Side-chain recognition between a nanobody and a DUF4326 protein

The target was a bacterial DUF4326 domain-containing protein: MTTEVINIKDAPAGWRENPAYVYIGRSGRGMSSLFGNPVRFGYKCPTCKQLHPYNDEGRWEMCYRLYLEKRLFADRQFKELVKRLRGKTLVCFCKPNPCHGDILAEYAEKLP

The starting binder was a nanobody (VHH): EVQLVESGGGLVQAGGSLRLSCVASGIIIESSSVAWYRQPPGNERDWVATILNSYEFLADSVKGRFTVSRDNAKNTLYLQMNSLEPEDTATYYCWDLFRDIWGQGTLVTVSS

The two are predicted to dock like this:
């Protein structure tokens, strides 16, 4: 329970300059991230090549997991960046809804 | 000691079928991230198939011909390969992402 995920609305003032916090949403609106979720509702999924409806019964999570695993296999630098998330507070727009950050935190904790 | 042992490979004619097994010890395969990869002669290892919960994911090149399944009681991951083509010739491996451990591989040779 050392890597946590919070909504940006709950982040303390100055969090962007605090190395304990890492933005994991998509880049934009003055923020940059290497950890954005490429599996988007209403768009062709990079994993399954199909559209994900809002109520896809959690299929987007499995597609995100496979995307993440394949990228961790193929990209050593990305794997190291994910490992550096251990013990940090990950900041997103999604919580309390299910969030790719929960999966990202899980993998950061489990990687060797 | 964590080990993954692949078996079921061999020589088969095009159009034929084989079933590969990956038996895990030292880990519980259901709670880990174990997937099928293959390495064609002279090439890099490529992802083939992953099962996450009940969701089956297959590389485009094997969709409709291969299936992946898991038997949790036997701690085993399976790859059913049908309608084999010469291009499927490779050493087939299973890989545990969270331990960064590969099996020794099982050779599949598909002849025309």
């Amino acid at each position: 329970m050392t890597t946590e995920v919070i909504n940006i609305k709950d982040a303390p003032a100055g969090w962007r300059e605090n190395p304990a916090y890492v933005y994991i949403g998509r880049s934009g609106r003055g923020m940059s991230s290497l950890f954005g979720n490429p599996v988007r509702f209403g768009y062709k999924c990079p994993t399954c090549k199909q559209l994900h409806p809002y109520n896809d019964e959690g299929r987007w999570e499995m597609c995100y997991r496979l995307y993440l695993e394949k990228r961790l296999f193929a990209d050593r630098q990305f794997k190291e960046l994910v490992k550096r998330l251990r013990g940090k507070t990950l900041v997103c727009f999604c919580k309390p809804n299910p969030c790719h950050g929960d999966i990202l935190a899980e993998y950061a904790e489990k990687l060797p | 000691e964590v080990q993954l042992v692949e078996s079921g490979g061999g020589l088969v004619q095009a159009g034929g079928s084989l079933r590969l097994s990956c038996v895990a010890s030292g880990i519980i395969i259901e709670s880990s991230s174990v997937a099928w990869y293959r390495q064609p002669p002279g090439n890099e290892r490529d992802w083939v198939a992953t099962i996450l919960n009940s969701y089956e994911f297959l590389a485009d090149s094997v969709k409709g011909r291969f299936t992946v399944s898991r038997d949790n009681a036997k701690n085993t991951l399976y790859l059913q390969m049908n309608s084999l083509e010469p291009e499927d010739t490779a050493t087939y491996y299973c890989w545990d992402l969270f331990r960064d451990i590969w099996g020794q591989g099982t050779l599949v040779t598909v002849s025309s």

The site was mostly helical. The binder's CDR2 covered target Met62 and Leu66, its CDR3 reached target Tyr107 and Lys110, and binder Tyr37, Trp95 and Trp102 gathered around target Phe73. Target Glu69 formed a hydrogen bond with Ser33 of CDR1. Residues are numbered sequentially along each chain, not by an antibody convention.

All structures and outcomes were computed, and none was tested by experiment. Each variant was made from the best design so far, the incumbent, and compared with it.

Tryptophan in place of Phe98, in CDR3, scored far below the starting design. The phenylalanine had rested against target Tyr107 and Lys110, whereas the variant could not be placed reliably on the target. The larger ring may not have fitted.

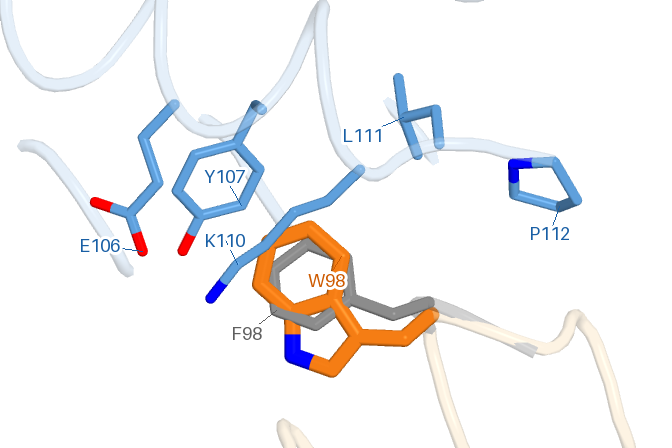
Tryptophan (orange) in place of Phe98 (gray), with target residues in blue, including Tyr107 and Lys110. Dashes in these pictures mark polar contacts in a single prediction; some don't hold up in repeat predictions, and the text doesn't count them.

Leucine in place of Phe98 also scored far lower and left the binding mode uncertain. Since a larger aromatic and a smaller aliphatic side chain both fared poorly, this position probably depended on the size and flatness of the phenyl ring.

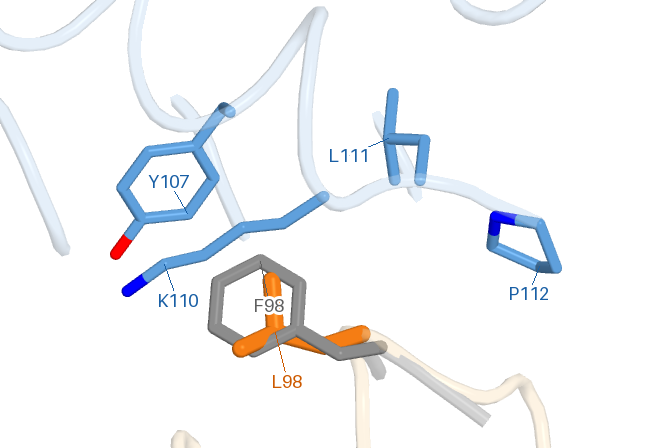
Leucine in place of Phe98, laid onto the earlier design's pose, with target Tyr107 and Lys110.

Tyrosine in place of Leu52, in CDR2, was expected to make a stronger binder, and this variant became the incumbent. It kept leucine's contacts with target Met62, Arg65 and Leu66, and added packing and a hydrogen bond to Glu69. A phenol plausibly suited this patch, offering a ring to the nonpolar surface and a hydroxyl to the neighboring carboxylate.

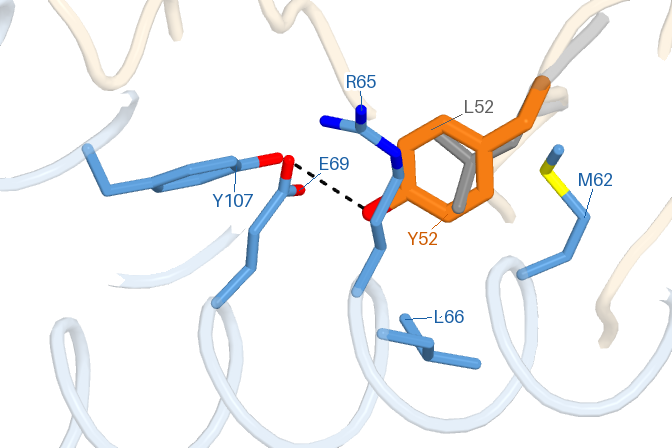
Tyrosine in place of Leu52, with target Met62, Arg65, Leu66 and Glu69.

With phenylalanine in place of Tyr55, also in CDR2, the design scored far below the new incumbent. Both rings lay against target Arg59 and Met62, so the contacts did not explain the cost of removing the hydroxyl.

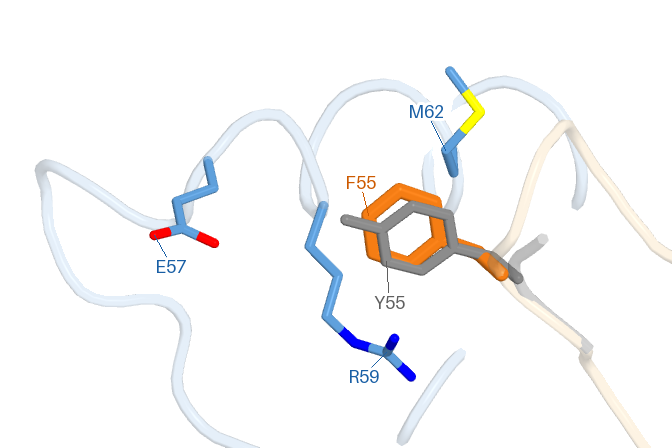
Phenylalanine in place of Tyr55, with target Glu57, Arg59 and Met62.

Lysine in place of Ser31, in CDR1, scored about level with the incumbent and was not adopted. Either side chain only grazed target Lys110, consistent with a position at the rim of the interface.

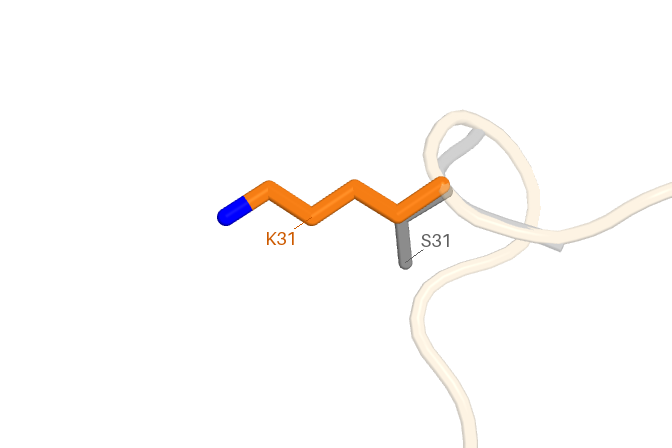
Lysine in place of Ser31, with no target residue near enough to be drawn.

Methionine in place of Asn53, in CDR2, was expected to give a weaker binder. Like the asparagine, it merely brushed target Met62. The contacts offered no clear cause, though a nonpolar side chain generally gains little without being buried.

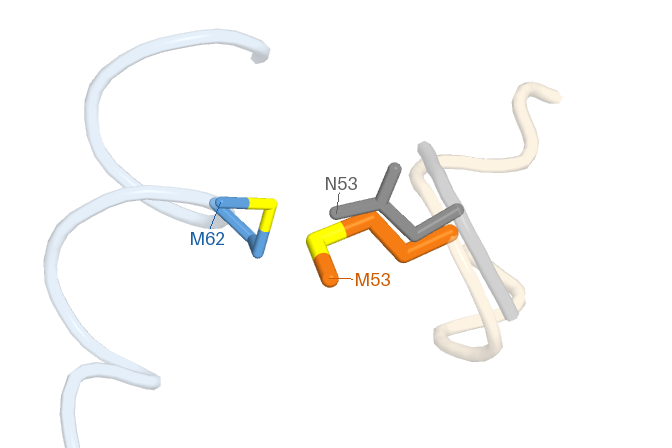
Methionine in place of Asn53, with target Met62.

Isoleucine in place of Asp100, in CDR3, left the score essentially unchanged, and the incumbent stood. A salt bridge to target Lys79 gave way to packing against target Pro112. Either the new contact compensated, or the ion pair had contributed little.

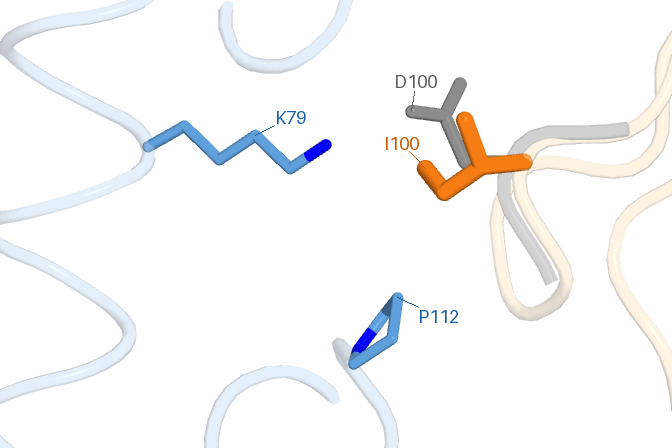
Isoleucine in place of Asp100, with target Lys79 and Pro112.

The variant with lysine in place of Ser33 scored far below the incumbent. Serine's hydrogen bond to target Glu69 was exchanged for no dependable arrangement at all. Although lysine complements glutamate in charge, it was probably too long for a space that serine already spanned.

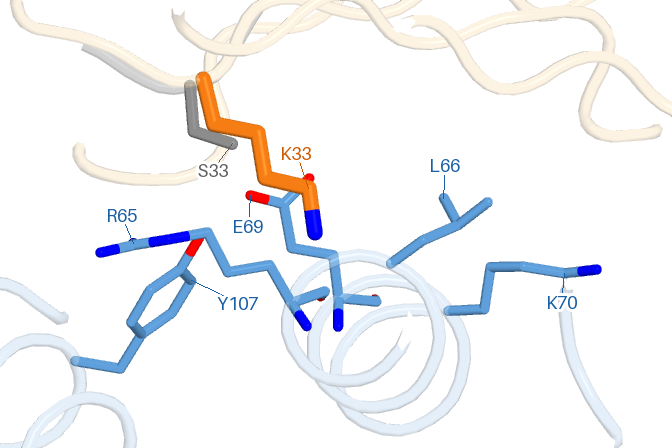
Lysine in place of Ser33, superposed on the earlier design's pose, with target Arg65, Glu69 and Lys70.

A much weaker binder was expected with arginine in place of Trp95, in CDR3. The indole had lain against target Phe73, and with arginine the complex was poorly defined. A charged group may have been hard to accommodate among the aromatic rings there.

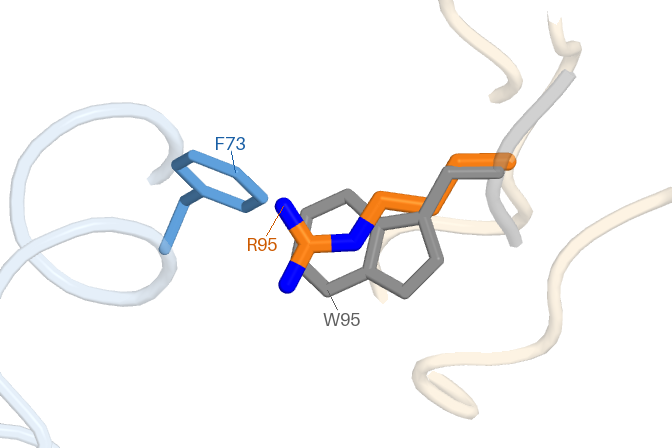
Arginine in place of Trp95, laid onto the earlier design's pose, with target Phe73.

Histidine in place of Phe57, in CDR2, scored far lower. The phenyl ring had covered target Thr47, Met62, Cys63 and Leu66, but the variant found no convincing fit. This largely nonpolar patch was probably a poor match for the smaller, more polar imidazole.

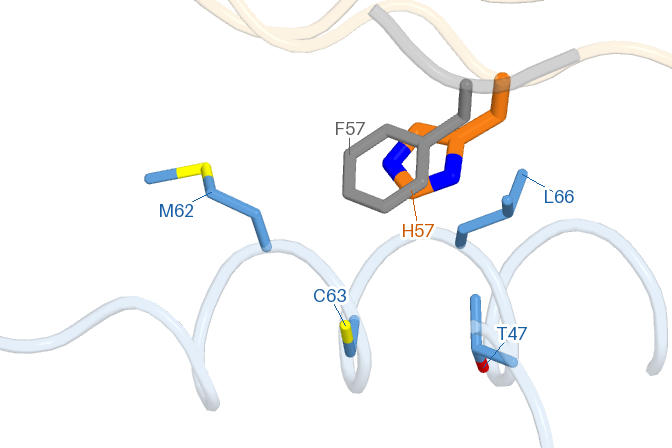
Histidine in place of Phe57, with target Thr47, Met62, Cys63 and Leu66.

One variant combined threonine in place of Ile28, leucine in place of Tyr52 and leucine in place of Phe98, and scored far below the incumbent. Its position on the target was uncertain. Ile28, in CDR1, had made no consistent contact, but the other mutations removed the hydroxyl bonded to target Glu69 and the ring against target Tyr107. Leucine at binder position 98 had been very costly alone and may have sufficed here, while the threonine's effect could not be separated.

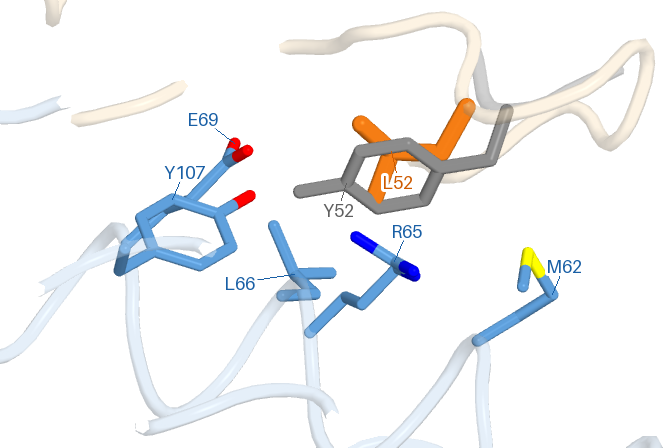
Leucine in place of Tyr52, with target Met62, Arg65, Leu66 and Glu69.

Methionine in place of Thr50, in CDR2, was expected to bind much more weakly. In the incumbent, threonine only skimmed target Leu66 and Glu69, yet the longer side chain yielded no reliable complex. Light contact apparently did not mean there was room to grow.

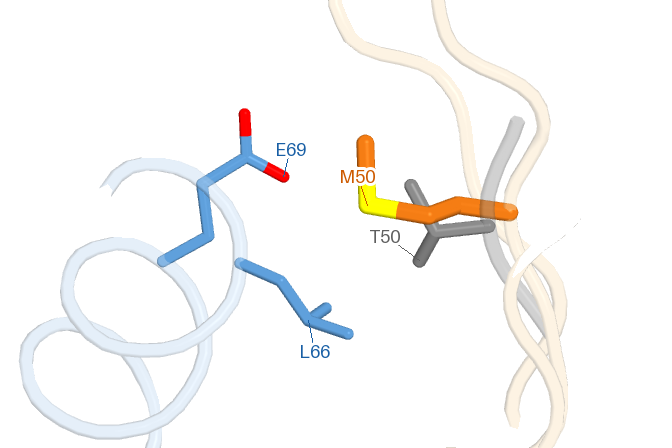
Methionine in place of Thr50, with target Leu66 and Glu69.

With leucine in place of Tyr55, the score fell far below the incumbent's. The ring that had met target Arg59 and Met62 was gone, and the docking became uncertain. Hydrophobicity alone seemed insufficient here.

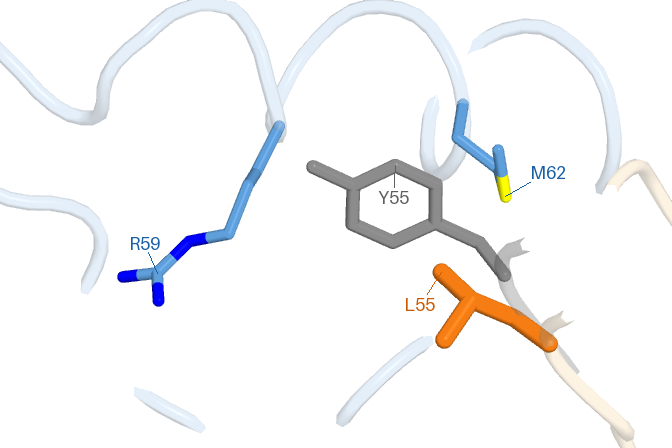
Leucine in place of Tyr55, with target Arg59 and Met62.

Histidine in place of Ser33 scored far lower too. It could in principle have preserved the hydrogen bond to target Glu69, but no trustworthy binding mode emerged. Together with the lysine result, this suggested a limit on size.

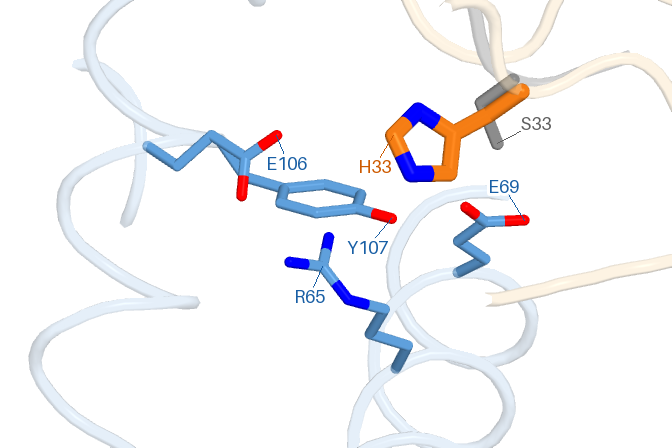
Histidine in place of Ser33, superposed on the earlier design's pose, with target Arg65, Glu69 and Tyr107.

Aspartate in place of Tyr55 was expected to make a much weaker binder. Despite the positive charge of target Arg59, the variant had no well-defined placement. Phenylalanine, leucine and aspartate had all fallen short, suggesting that the surface at target Arg59 and Met62 favored ring and hydroxyl together.

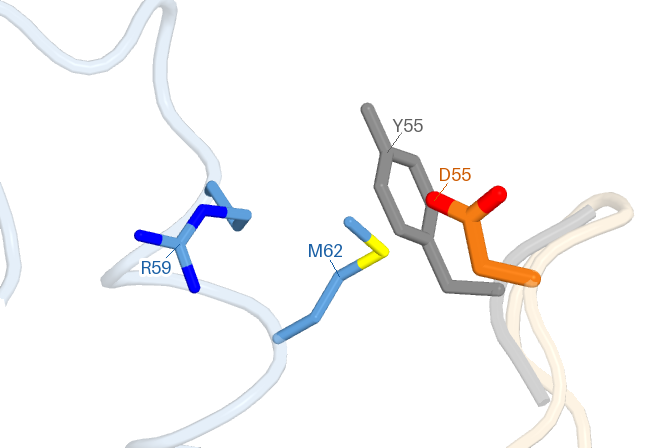
Aspartate in place of Tyr55, with target Arg59 and Met62.

Lysine in place of Ser31, tyrosine in place of Phe57 and tyrosine in place of Trp95 together scored above the incumbent, and all were carried forward. Binder Tyr57 retained the packing on target Thr47, Met62, Cys63 and Leu66 and added a hydrogen bond to the Cys63 backbone. Binder Tyr95 still met target Phe73, and binder Lys31 only grazed target Lys110. The new bond was a plausible contributor, and the lysine alone had been neutral, but neither tyrosine was tried separately, so the gain belonged to the combination.

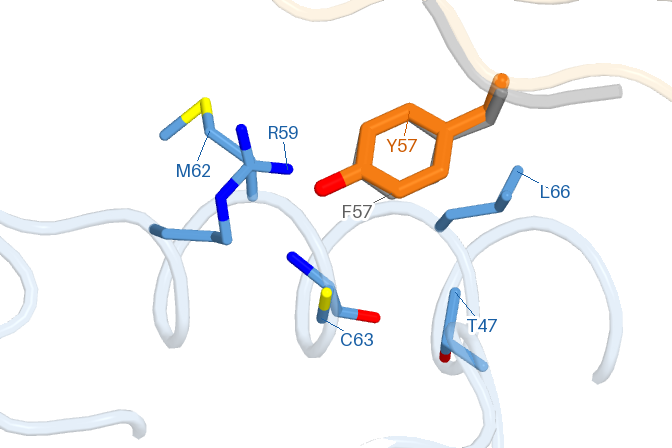
Tyrosine in place of Phe57, with target Thr47, Met62, Cys63 and Leu66.

Tryptophan in place of Leu97, in CDR3, was expected to give a stronger binder than that incumbent and was kept. Leucine had touched target Glu69, Tyr107 and Leu111. Tryptophan instead lay against target Glu69, Leu72 and Phe73 and formed a hydrogen bond to Glu69, while binder Tyr95 lost contact with Phe73. The indole's broad face and NH donor apparently outweighed what was given up.

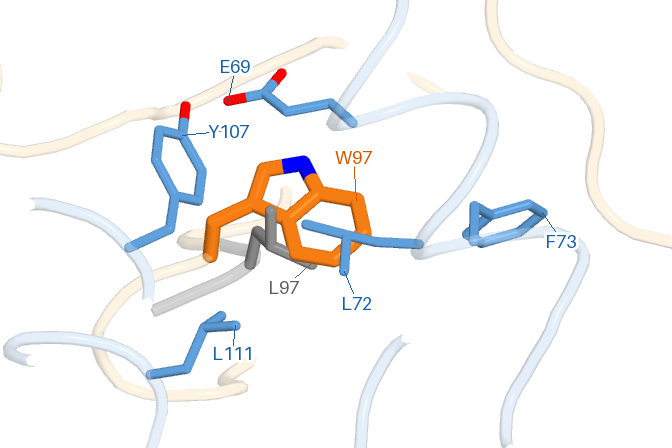
Tryptophan in place of Leu97, with target Glu69, Leu72, Phe73, Tyr107 and Leu111.

This variant was the best overall, scoring far above the starting design with a confidently predicted interface. It differed from the start by Lys31, Tyr52, Tyr57, Tyr95 and Trp97.

Its sequence was: EVQLVESGGGLVQAGGSLRLSCVASGIIIEKSSVAWYRQPPGNERDWVATIYNSYEYLADSVKGRFTVSRDNAKNTLYLQMNSLEPEDTATYYCYDWFRDIWGQGTLVTVSS

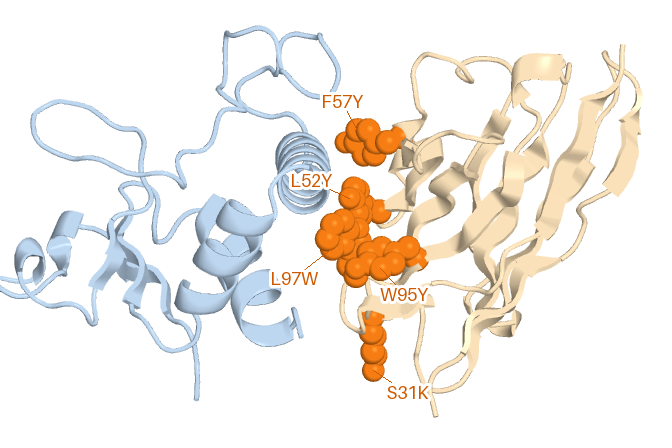
The final complex, with the target pale blue, the binder pale orange and the side chains changed from the start as orange spheres.

The predictions favored aromatic side chains that covered the target's helices while supplying hydrogen bonds. Target Glu69 was the polar center, engaged by binder Ser33, Tyr52 and Trp97. Binder Tyr57 likewise joined packing on target Met62 and Leu66 to a backbone hydrogen bond. Framework residues, never varied, completed the surface, with Trp47 on target Leu66 and Lys70, and Tyr37 and Trp102 on target Phe73.

On the binder, the predictions also favored keeping tyrosine at 55, phenylalanine at 98 and small polar residues at 33, 50 and 53, whereas 31 and 100 tolerated the mutations tried. They disfavored added bulk at 33 or 50, histidine at 57 and arginine at 95. Charges placed beside an opposite charge on the target also fared poorly at 33 and 55, where fit appeared to matter more.